# DUF2531 family protein minibinder: variant notes

The target is a DUF2531 family protein from Stenotrophomonas koreensis.

Target sequence: MGMIGSWLLLAAVAAADTQWQPPPAELRGVWFQQDPEQLQCQRLLQARDPWEHEGSVLIGALWIDDRVLHNWADYGEGDIHQVVRSVQVSPTQWQLEVSVGIDTLPDLEQDSSFPLWLSLADGVLVWHEQTGQRYTRAWQRCSDLPPRPDGN

Starting binder sequence, the first parent: HDDVASLEAAVDRFFAAVKGSTDKDEILRQLRKLYRELRRRVPDPDFFRRHLEPARRNFKFRVEEASSGNLEEVLRDFRAEMERLLEEHQ

Co-folded model of the target and the binder:
Amino acid sequence: MGMIGSWLLLAAVAAADTQWQPPPAELRGVWFQQDPEQLQCQRLLQARDPWEHEGSVLIGALWIDDRVLHNWADYGEGDIHQVVRSVQVSPTQWQLEVSVGIDTLPDLEQDSSFPLWLSLADGVLVWHEQTGQRYTRAWQRCSDLPPRPDGN
Amino acid sequence: HDDVASLEAAVDRFFAAVKGSTDKDEILRQLRKLYRELRRRVPDPDFFRRHLEPARRNFKFRVEEASSGNLEEVLRDFRAEMERLLEEHQ
Repeated sequence: MGMIGSWLLLAAVAAADTQWQPPPAELRGVWFQQDPEQLQCQRLLQARDPWEHEGSVLIGALWIDDRVLHNWADYGEGDIHQVVRSVQVSPTQWQLEVSVGIDTLPDLEQDSSFPLWLSLADGVLVWHEQTGQRYTRAWQRCSDLPPRPDGN
Repeated sequence: HDDVASLEAAVDRFFAAVKGSTDKDEILRQLRKLYRELRRRVPDPDFFRRHLEPARRNFKFRVEEASSGNLEEVLRDFRAEMERLLEEHQ
């Protein structure tokens, strides 16, 4: 009986420490929606400091790192997704369950969670979700993640 | 006091702020502002999570897909949906 109690205590601590999963490593980077001229990506690549003007060259990006998938808006705001569950269903396809915070990290008890389907082919990331109507976007990889500024 | 009238006023402020706009980024910024306010003020987190937030995501999608010719319809449909949801909340 004591060993069972000890395992239950350890399991509870481990569950609290692992409630979020990192986004898939293959997808990390800065992405922009496909556009024939790719002007937003060019502006980011040409920026001496991408964090000037409060990160204005990042507006419209999909930022994926080891913690969030972030639809980047003014001042680092926007929809910030964290992964609840991740299943890789093929070498290039993932089914995630994500929770989304509006301008902040999500809170599992207060914020929506929904399935998110991601697929990667030839440098194009397809973001698909079904929250009512079908929603599909194609994203083109622009760059690796620029180093984050101190004090953000 | 967070009764239906005060939540409806927040929705009205959103539509006033985006009236006549064709700037999708501005519309989506105002949408996030509205929903931060709704998240704080709606007393039932389950209503926000299960009803208000899905409406936000669907509207966001429709704005992003909208042509210049149908953005007003998208806004009109969203207003009708928000009014229905807030009426049902009471």

The structures and the effects described here were all computed with structure prediction, and none has been confirmed by experiment.

## Helices 2 and 3 over I102 and S112

The first variant carried two changes, Y35E and E53M. It was a much poorer predicted binder than the parent. Y35, on the binder's helix 2, had rested against I102 on a target strand, while E53, on helix 3, had touched S112 in a target loop. Neither new side chain could be placed with confidence. A charged glutamate is a poor partner for greasy I102, which may explain part of the loss, but the two changes were not separated. The parent stayed as it was.

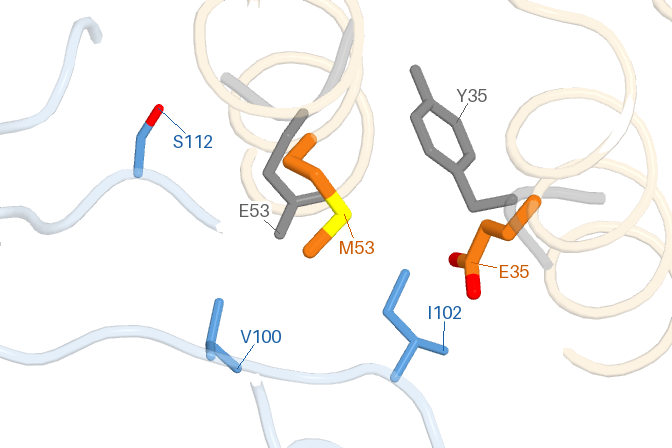
Close-up of Y35E and E53M near target residues V100, I102 and S112, with the old side chains gray, the new ones orange and the target's residues blue. Here and below, any dashes link polar atoms that lie close in one sampled model; the text counts only contacts that most of the models share.

## Helix 3 at Y135, helix 2 at D103

The next variant, F61I, gave a predicted loss. F61 lies on the binder's helix 3, where its ring sat against Y135 on a target strand. I61 still touched Y135, but without an aromatic ring, which probably made it a less suitable partner for the tyrosine. Two contacts elsewhere also went: a hydrogen bond from the R49 backbone to the target's S112, and one between the binder's R57 and the target's H81. The change was dropped.

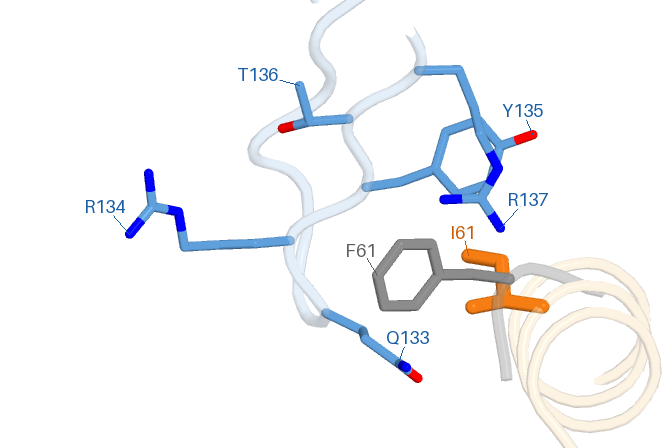
Close-up of F61I beside target residues Q133, R134, Y135, T136 and R137.

R36G was predicted to be deleterious. In the parent, R36 on helix 2 formed a salt bridge with D103, an acidic residue in a target loop, and lay against it as well. Glycine has no side chain, so G36 held no lasting contact with the target. Losing a positive charge opposite an aspartate is the likely reason for the weaker prediction, although the hydrogen bond from the R49 backbone to the target's S112 disappeared too. R36 was kept.

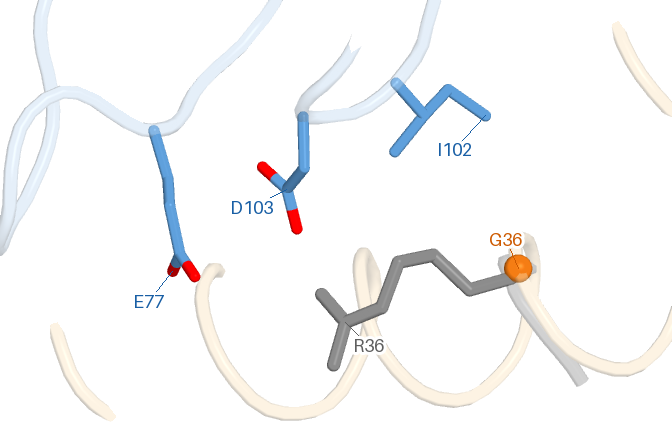
Close-up of R36G near target residues E77, I102 and D103.

With F61M, the modelled interaction got weaker. As with the isoleucine tried before it, the new side chain on helix 3 kept its contact with the target's Y135, and again the R49 backbone lost its hydrogen bond to S112. Methionine is long, flexible and greasy but not aromatic. Since two different aliphatic side chains both fell short while still touching Y135, the ring itself seems to matter here. F61 remained in the parent.

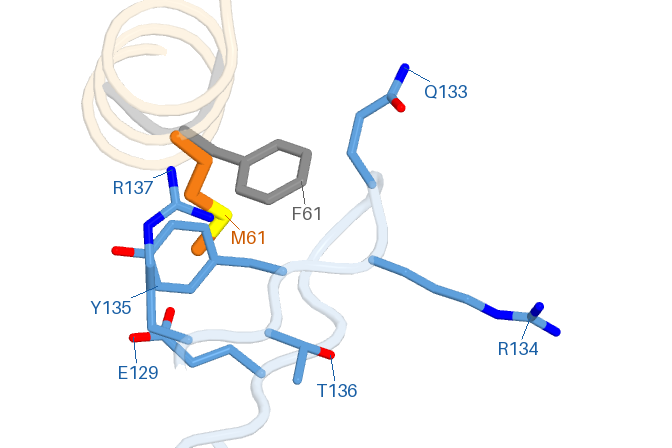
Close-up of F61M beside target residues E129, Q133, R134, Y135, T136 and R137.

## The end of helix 3 at R137

E65D made a better predicted binder. E65, on helix 3, had both rested against R137, on a target strand, and paired with it in a salt bridge. D65 kept the salt bridge but lost the broader contact. Aspartate carries the same negative charge on a shorter side chain, so the essential attraction to the arginine survived; why the shorter acid should do better is not clear from the contacts. This change was carried forward, and the parent now had D65.

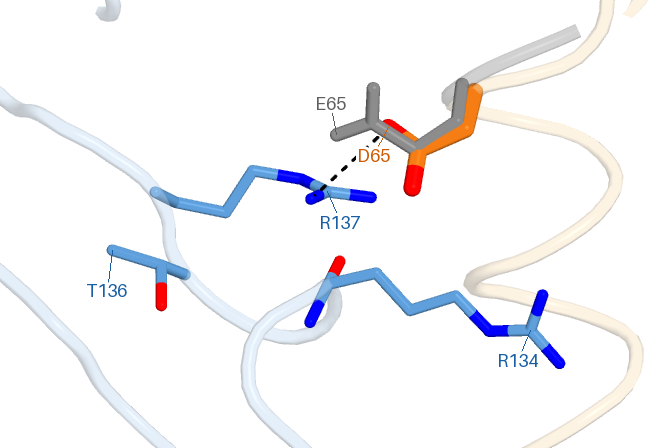
Close-up of E65D near target residues R134, T136 and R137.

## Helix 3 along the S112 loop

A variant combining R49K and K60R was a much poorer predicted binder. Both positions are on helix 3. R49 had hydrogen-bonded to the backbone of the target's E109 and lain against Q110 and D111, and its own backbone had bonded to S112. K49 kept the bond to E109 and touched all three loop residues, but the backbone bond was gone. R60 gained a salt bridge with the target's D79, while the binder's R57 lost its hydrogen bond to H81. So much contact was retained that the size of the loss remains unexplained. Neither change was kept.

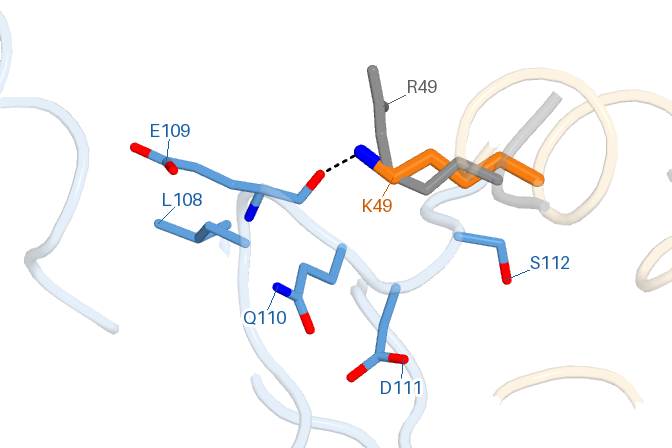
Close-up of R49K near target residues L108, E109, Q110, D111 and S112.

R49Y, tried alone, brought a large predicted loss. The tyrosine still touched Q110 and S112 in the target's loop, but neither hydrogen bond made by R49 remained. The binder's R39 also lost its salt bridge with D111, and E53 its contact with S112. A possible reason is that a bulky aromatic ring took the place of a side chain that had met this polar loop with a hydrogen bond. The parent kept R49.

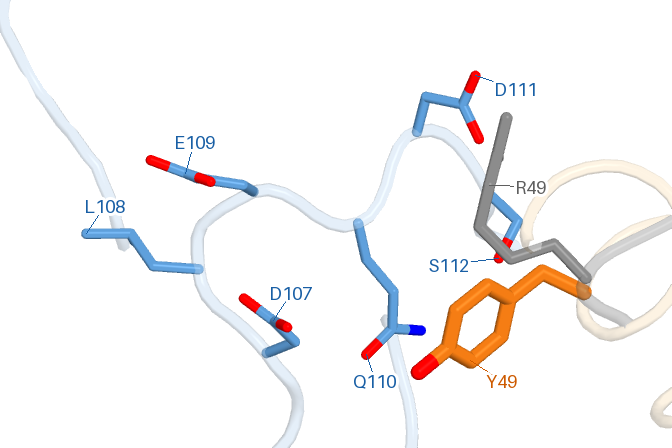
Close-up of R49Y near target residues D107, L108, E109, Q110, D111 and S112.

E53A was predicted to be strongly deleterious. On helix 3, E53 had rested against S112 in the target's loop; the alanine could not be placed confidently against anything. Its side chain is a single methyl group, probably too small and too plain to replace what the glutamate offered beside a polar serine. Here the change stood alone, so the loss can be tied to position 53, at least in this parent. E53 stayed.

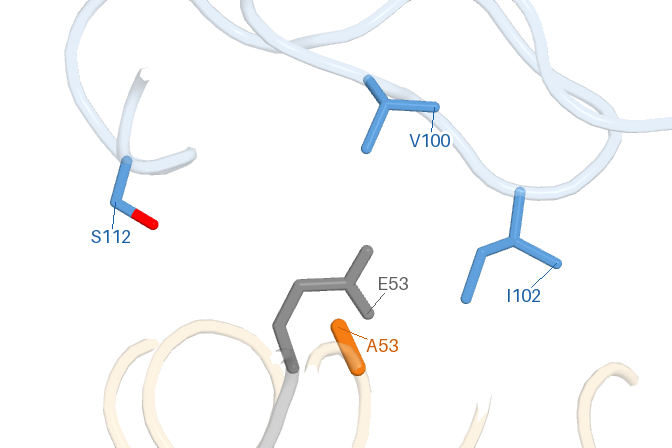
Close-up of E53A near target residues V100, I102 and S112.

The pair E53Q and R57M gave a much weaker modelled interaction. E53 had touched the target's S112. R57, also on helix 3, had done far more: salt bridges with D79 and E129, a hydrogen bond to H81 and contact with F114, all on target strands. Neither replacement was placed with confidence. Methionine has no charge to offer two acidic residues, a plausible cause of much of the damage, though the share due to E53Q cannot be told. Both changes were rejected.

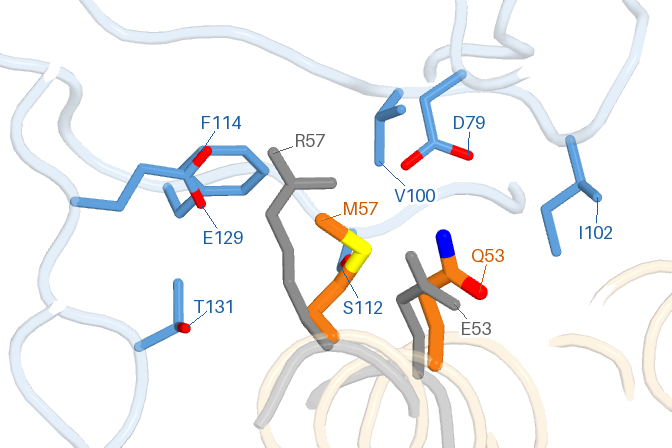
Close-up of E53Q and R57M near target residues D79, V100, I102, S112, F114, E129 and T131.

## Helix 3 at D79 and R137

K60R, now on its own, was a poorer predicted binder. K60 had only grazed the target's D79, whereas R60 formed a salt bridge with it. That gain did not help, perhaps because the binder's R56 and R57 already supplied positive charge to the same aspartate. The hydrogen bond from the R49 backbone to the target's S112 was lost. The drop was smaller than when R49K came along with it, which suggests that R49K did harm of its own. K60 was retained.

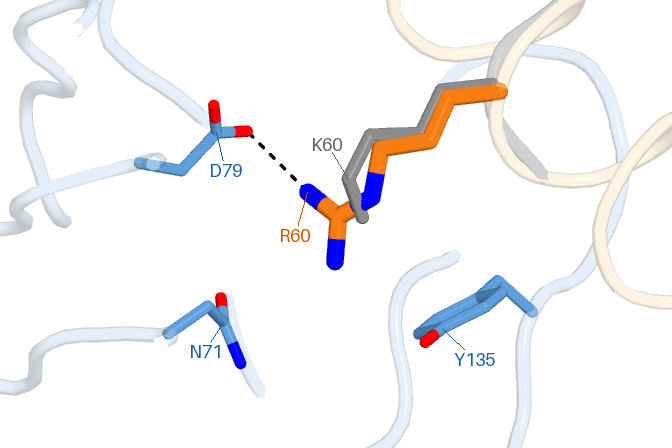
Close-up of K60R near target residues N71, D79 and Y135.

E64K led to a large predicted loss. E64 sits near the end of helix 3 and had paired with the target's R137 in a salt bridge. The lysine had no confident placement. It reverses the charge, so a positive side chain would face a positive arginine, and repulsion is the simplest explanation. D65, also paired with R137, evidently did not make up for it. The parent kept E64.

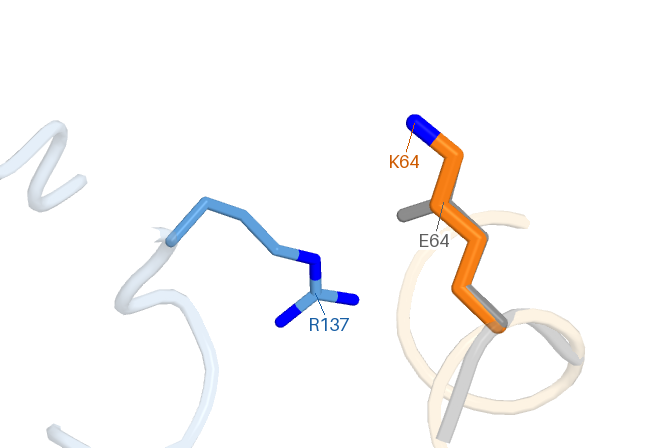
Close-up of E64K, laid onto the earlier design's pose, with target residue R137.

## Helix 2 along the acidic loops

R32L was a far poorer predicted binder. R32, on helix 2, had formed a salt bridge with the target's D103 and rested against G78, I102 and D103. The leucine could not be placed with confidence. It might have suited I102, but it has no charge to answer the aspartate, and that is probably what counted. R32 was left in place.

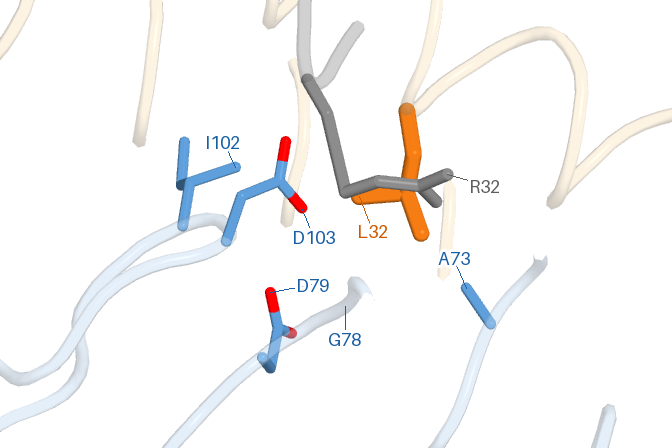
Close-up of R32L near target residues A73, G78, D79, I102 and D103.

The variant with R39A and E53D was predicted to be highly deleterious. R39, on helix 2, had hydrogen-bonded to Q110 and formed a salt bridge with D111, both in a target loop; A39 held no lasting contact. On helix 3, D53 still touched the target's S112 and even gained a hydrogen bond to it. The binder's R32 added a salt bridge with E77, and R49 exchanged its backbone hydrogen bond to S112 for side-chain contact. The loss of charge at 39 is the likelier culprit, but the pair was not split. Neither change was adopted.

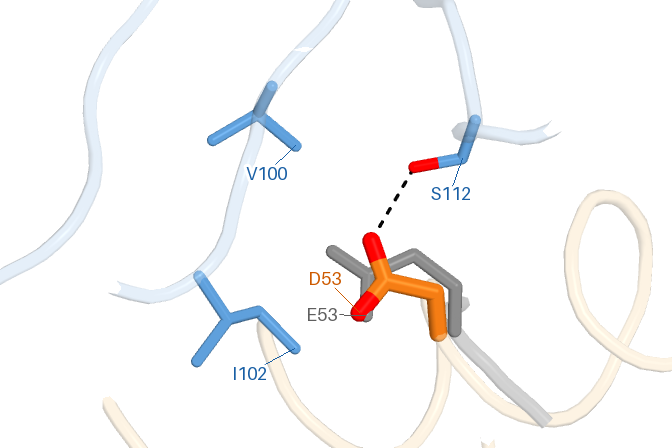
Close-up of E53D near target residues V100, I102 and S112.

R36K was predicted to be beneficial. The lysine kept the salt bridge with the target's D103 and the contact beside it, and also reached I102. It holds the positive charge that the glycine variant had lost, and its greasy stem may suit the isoleucine. R36K was carried forward, so the parent now held K36 and D65.

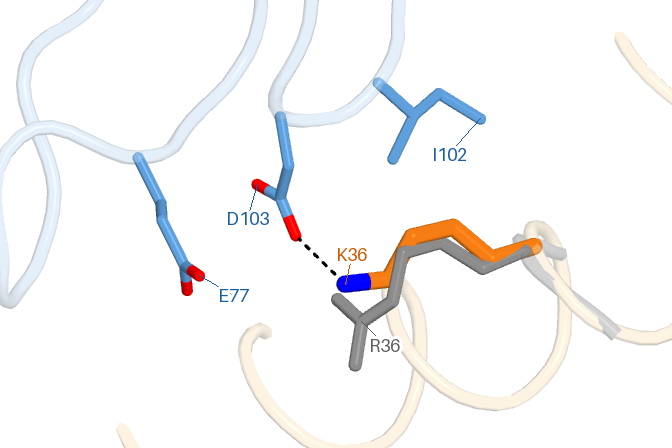
Close-up of R36K near target residues E77, I102 and D103.

R39Q and E64Y together made a much poorer predicted binder. On helix 2, Q39 only brushed the target's D111, in place of the salt bridge to D111 and the bond to Q110 that R39 had made. On helix 3, Y64 lay against Y135 and R137, but E64's hydrogen bond to Y135 and salt bridge with R137 were gone. A new salt bridge between the binder's K60 and the target's D79 did not compensate, and R49 lost its bond to the E109 backbone. Both changes removed a charge that had faced its opposite, a likely cause, though their shares are unknown. The parent was unchanged.

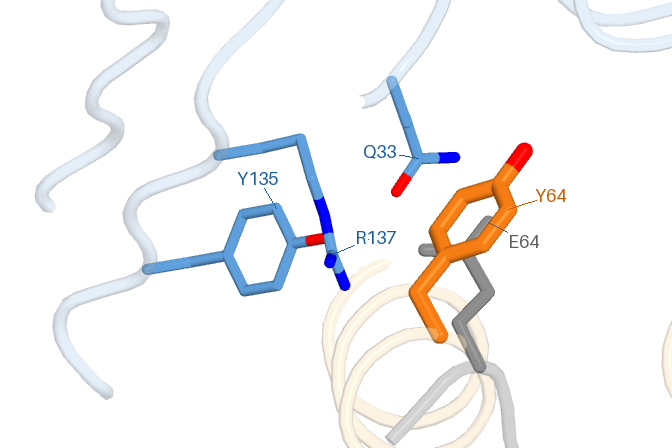
Close-up of E64Y near target residues Q33, Y135 and R137.

## The start of helix 3 at Q110 and S112

Together, P45K and R49N gave a better predicted binder. P45 had held no lasting contact with the target; K45 lay against Q110. N49 gave up R49's bond to the E109 backbone for one to the Q110 backbone and kept touching S112, while the backbone bond to S112 went, as did E53's contact with that serine. Perhaps a small polar side chain at 49 suits this polar loop, with K45 adding contact nearby, but the gain belongs to the pair. Both changes joined K36 and D65 in the parent.

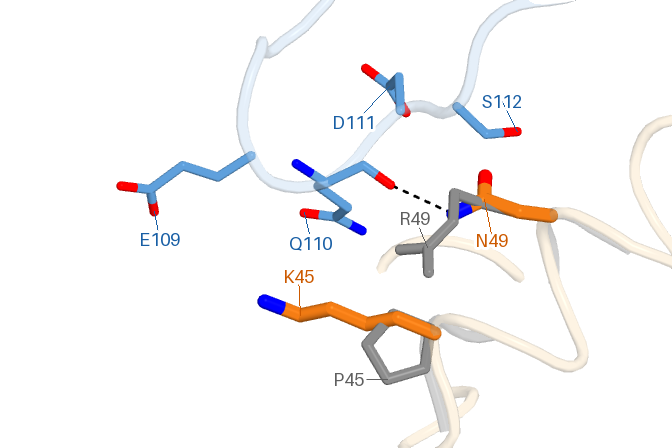
Close-up of P45K and R49N near target residues E109, Q110, D111 and S112.

## Helix 3 at Y135

N58D was predicted to be neutral. N58, on helix 3, had hydrogen-bonded to the target's Y135 and rested against it. D58 kept the hydrogen bond and lost the rest of the contact. Keeping that polar link may be why the prediction hardly moved. The parent kept N58.

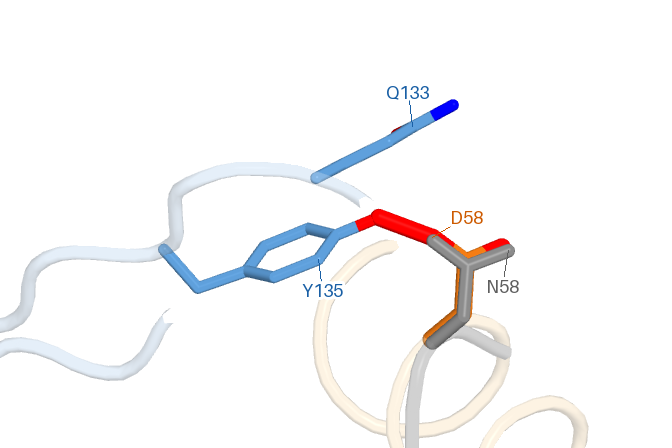
Close-up of N58D near target residues Q133 and Y135.

## The resulting design

The best design overall carries R36K, P45K, R49N and E65D, and is a far better predicted binder than the starting one.

Final binder sequence: HDDVASLEAAVDRFFAAVKGSTDKDEILRQLRKLYKELRRRVPDKDFFNRHLEPARRNFKFRVEDASSGNLEEVLRDFRAEMERLLEEHQ

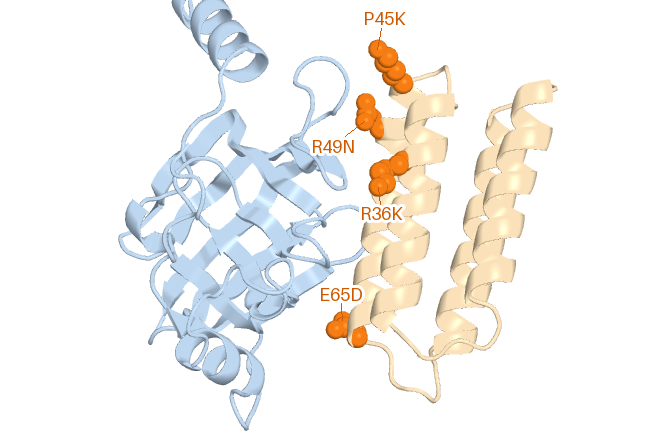
The whole final complex, with the target pale blue, the binder pale orange and the side chains that differ from the start shown as orange spheres.

## What this target wants from a binder

The predictions favor a positively charged helix 2 facing the target's acidic loops. R32 and K36 both pair with D103, and R39 pairs with D111. Leucine at 32 and glycine at 36 were predicted to weaken binding, while lysine at 36 helped. Alanine and glutamine at 39 appeared only in losing pairs, so the case for R39 is strong but not isolated. R29, which pairs with D74, was never varied.

On helix 3, R57 meets D79, E129, H81 and F114, and a long, positive side chain looks right there, though its one replacement came with another change. R56 also serves D79, and further charge from an arginine at 60 was not favored. Position 61 favors an aromatic ring near Y135 over isoleucine or methionine. Positions 64 and 65 favor acids facing R137: lysine at 64 is to be avoided, and aspartate beat glutamate at 65.

Around Q110 and S112, the predictions favor asparagine at 49 combined with lysine at 45, and speak against tyrosine at 49. E53 is best left alone, since alanine there was costly, yet its contact with S112 vanished in the best design, so its role is unsettled. Y35 was replaced only once, alongside E53M, and the safest course is to keep it.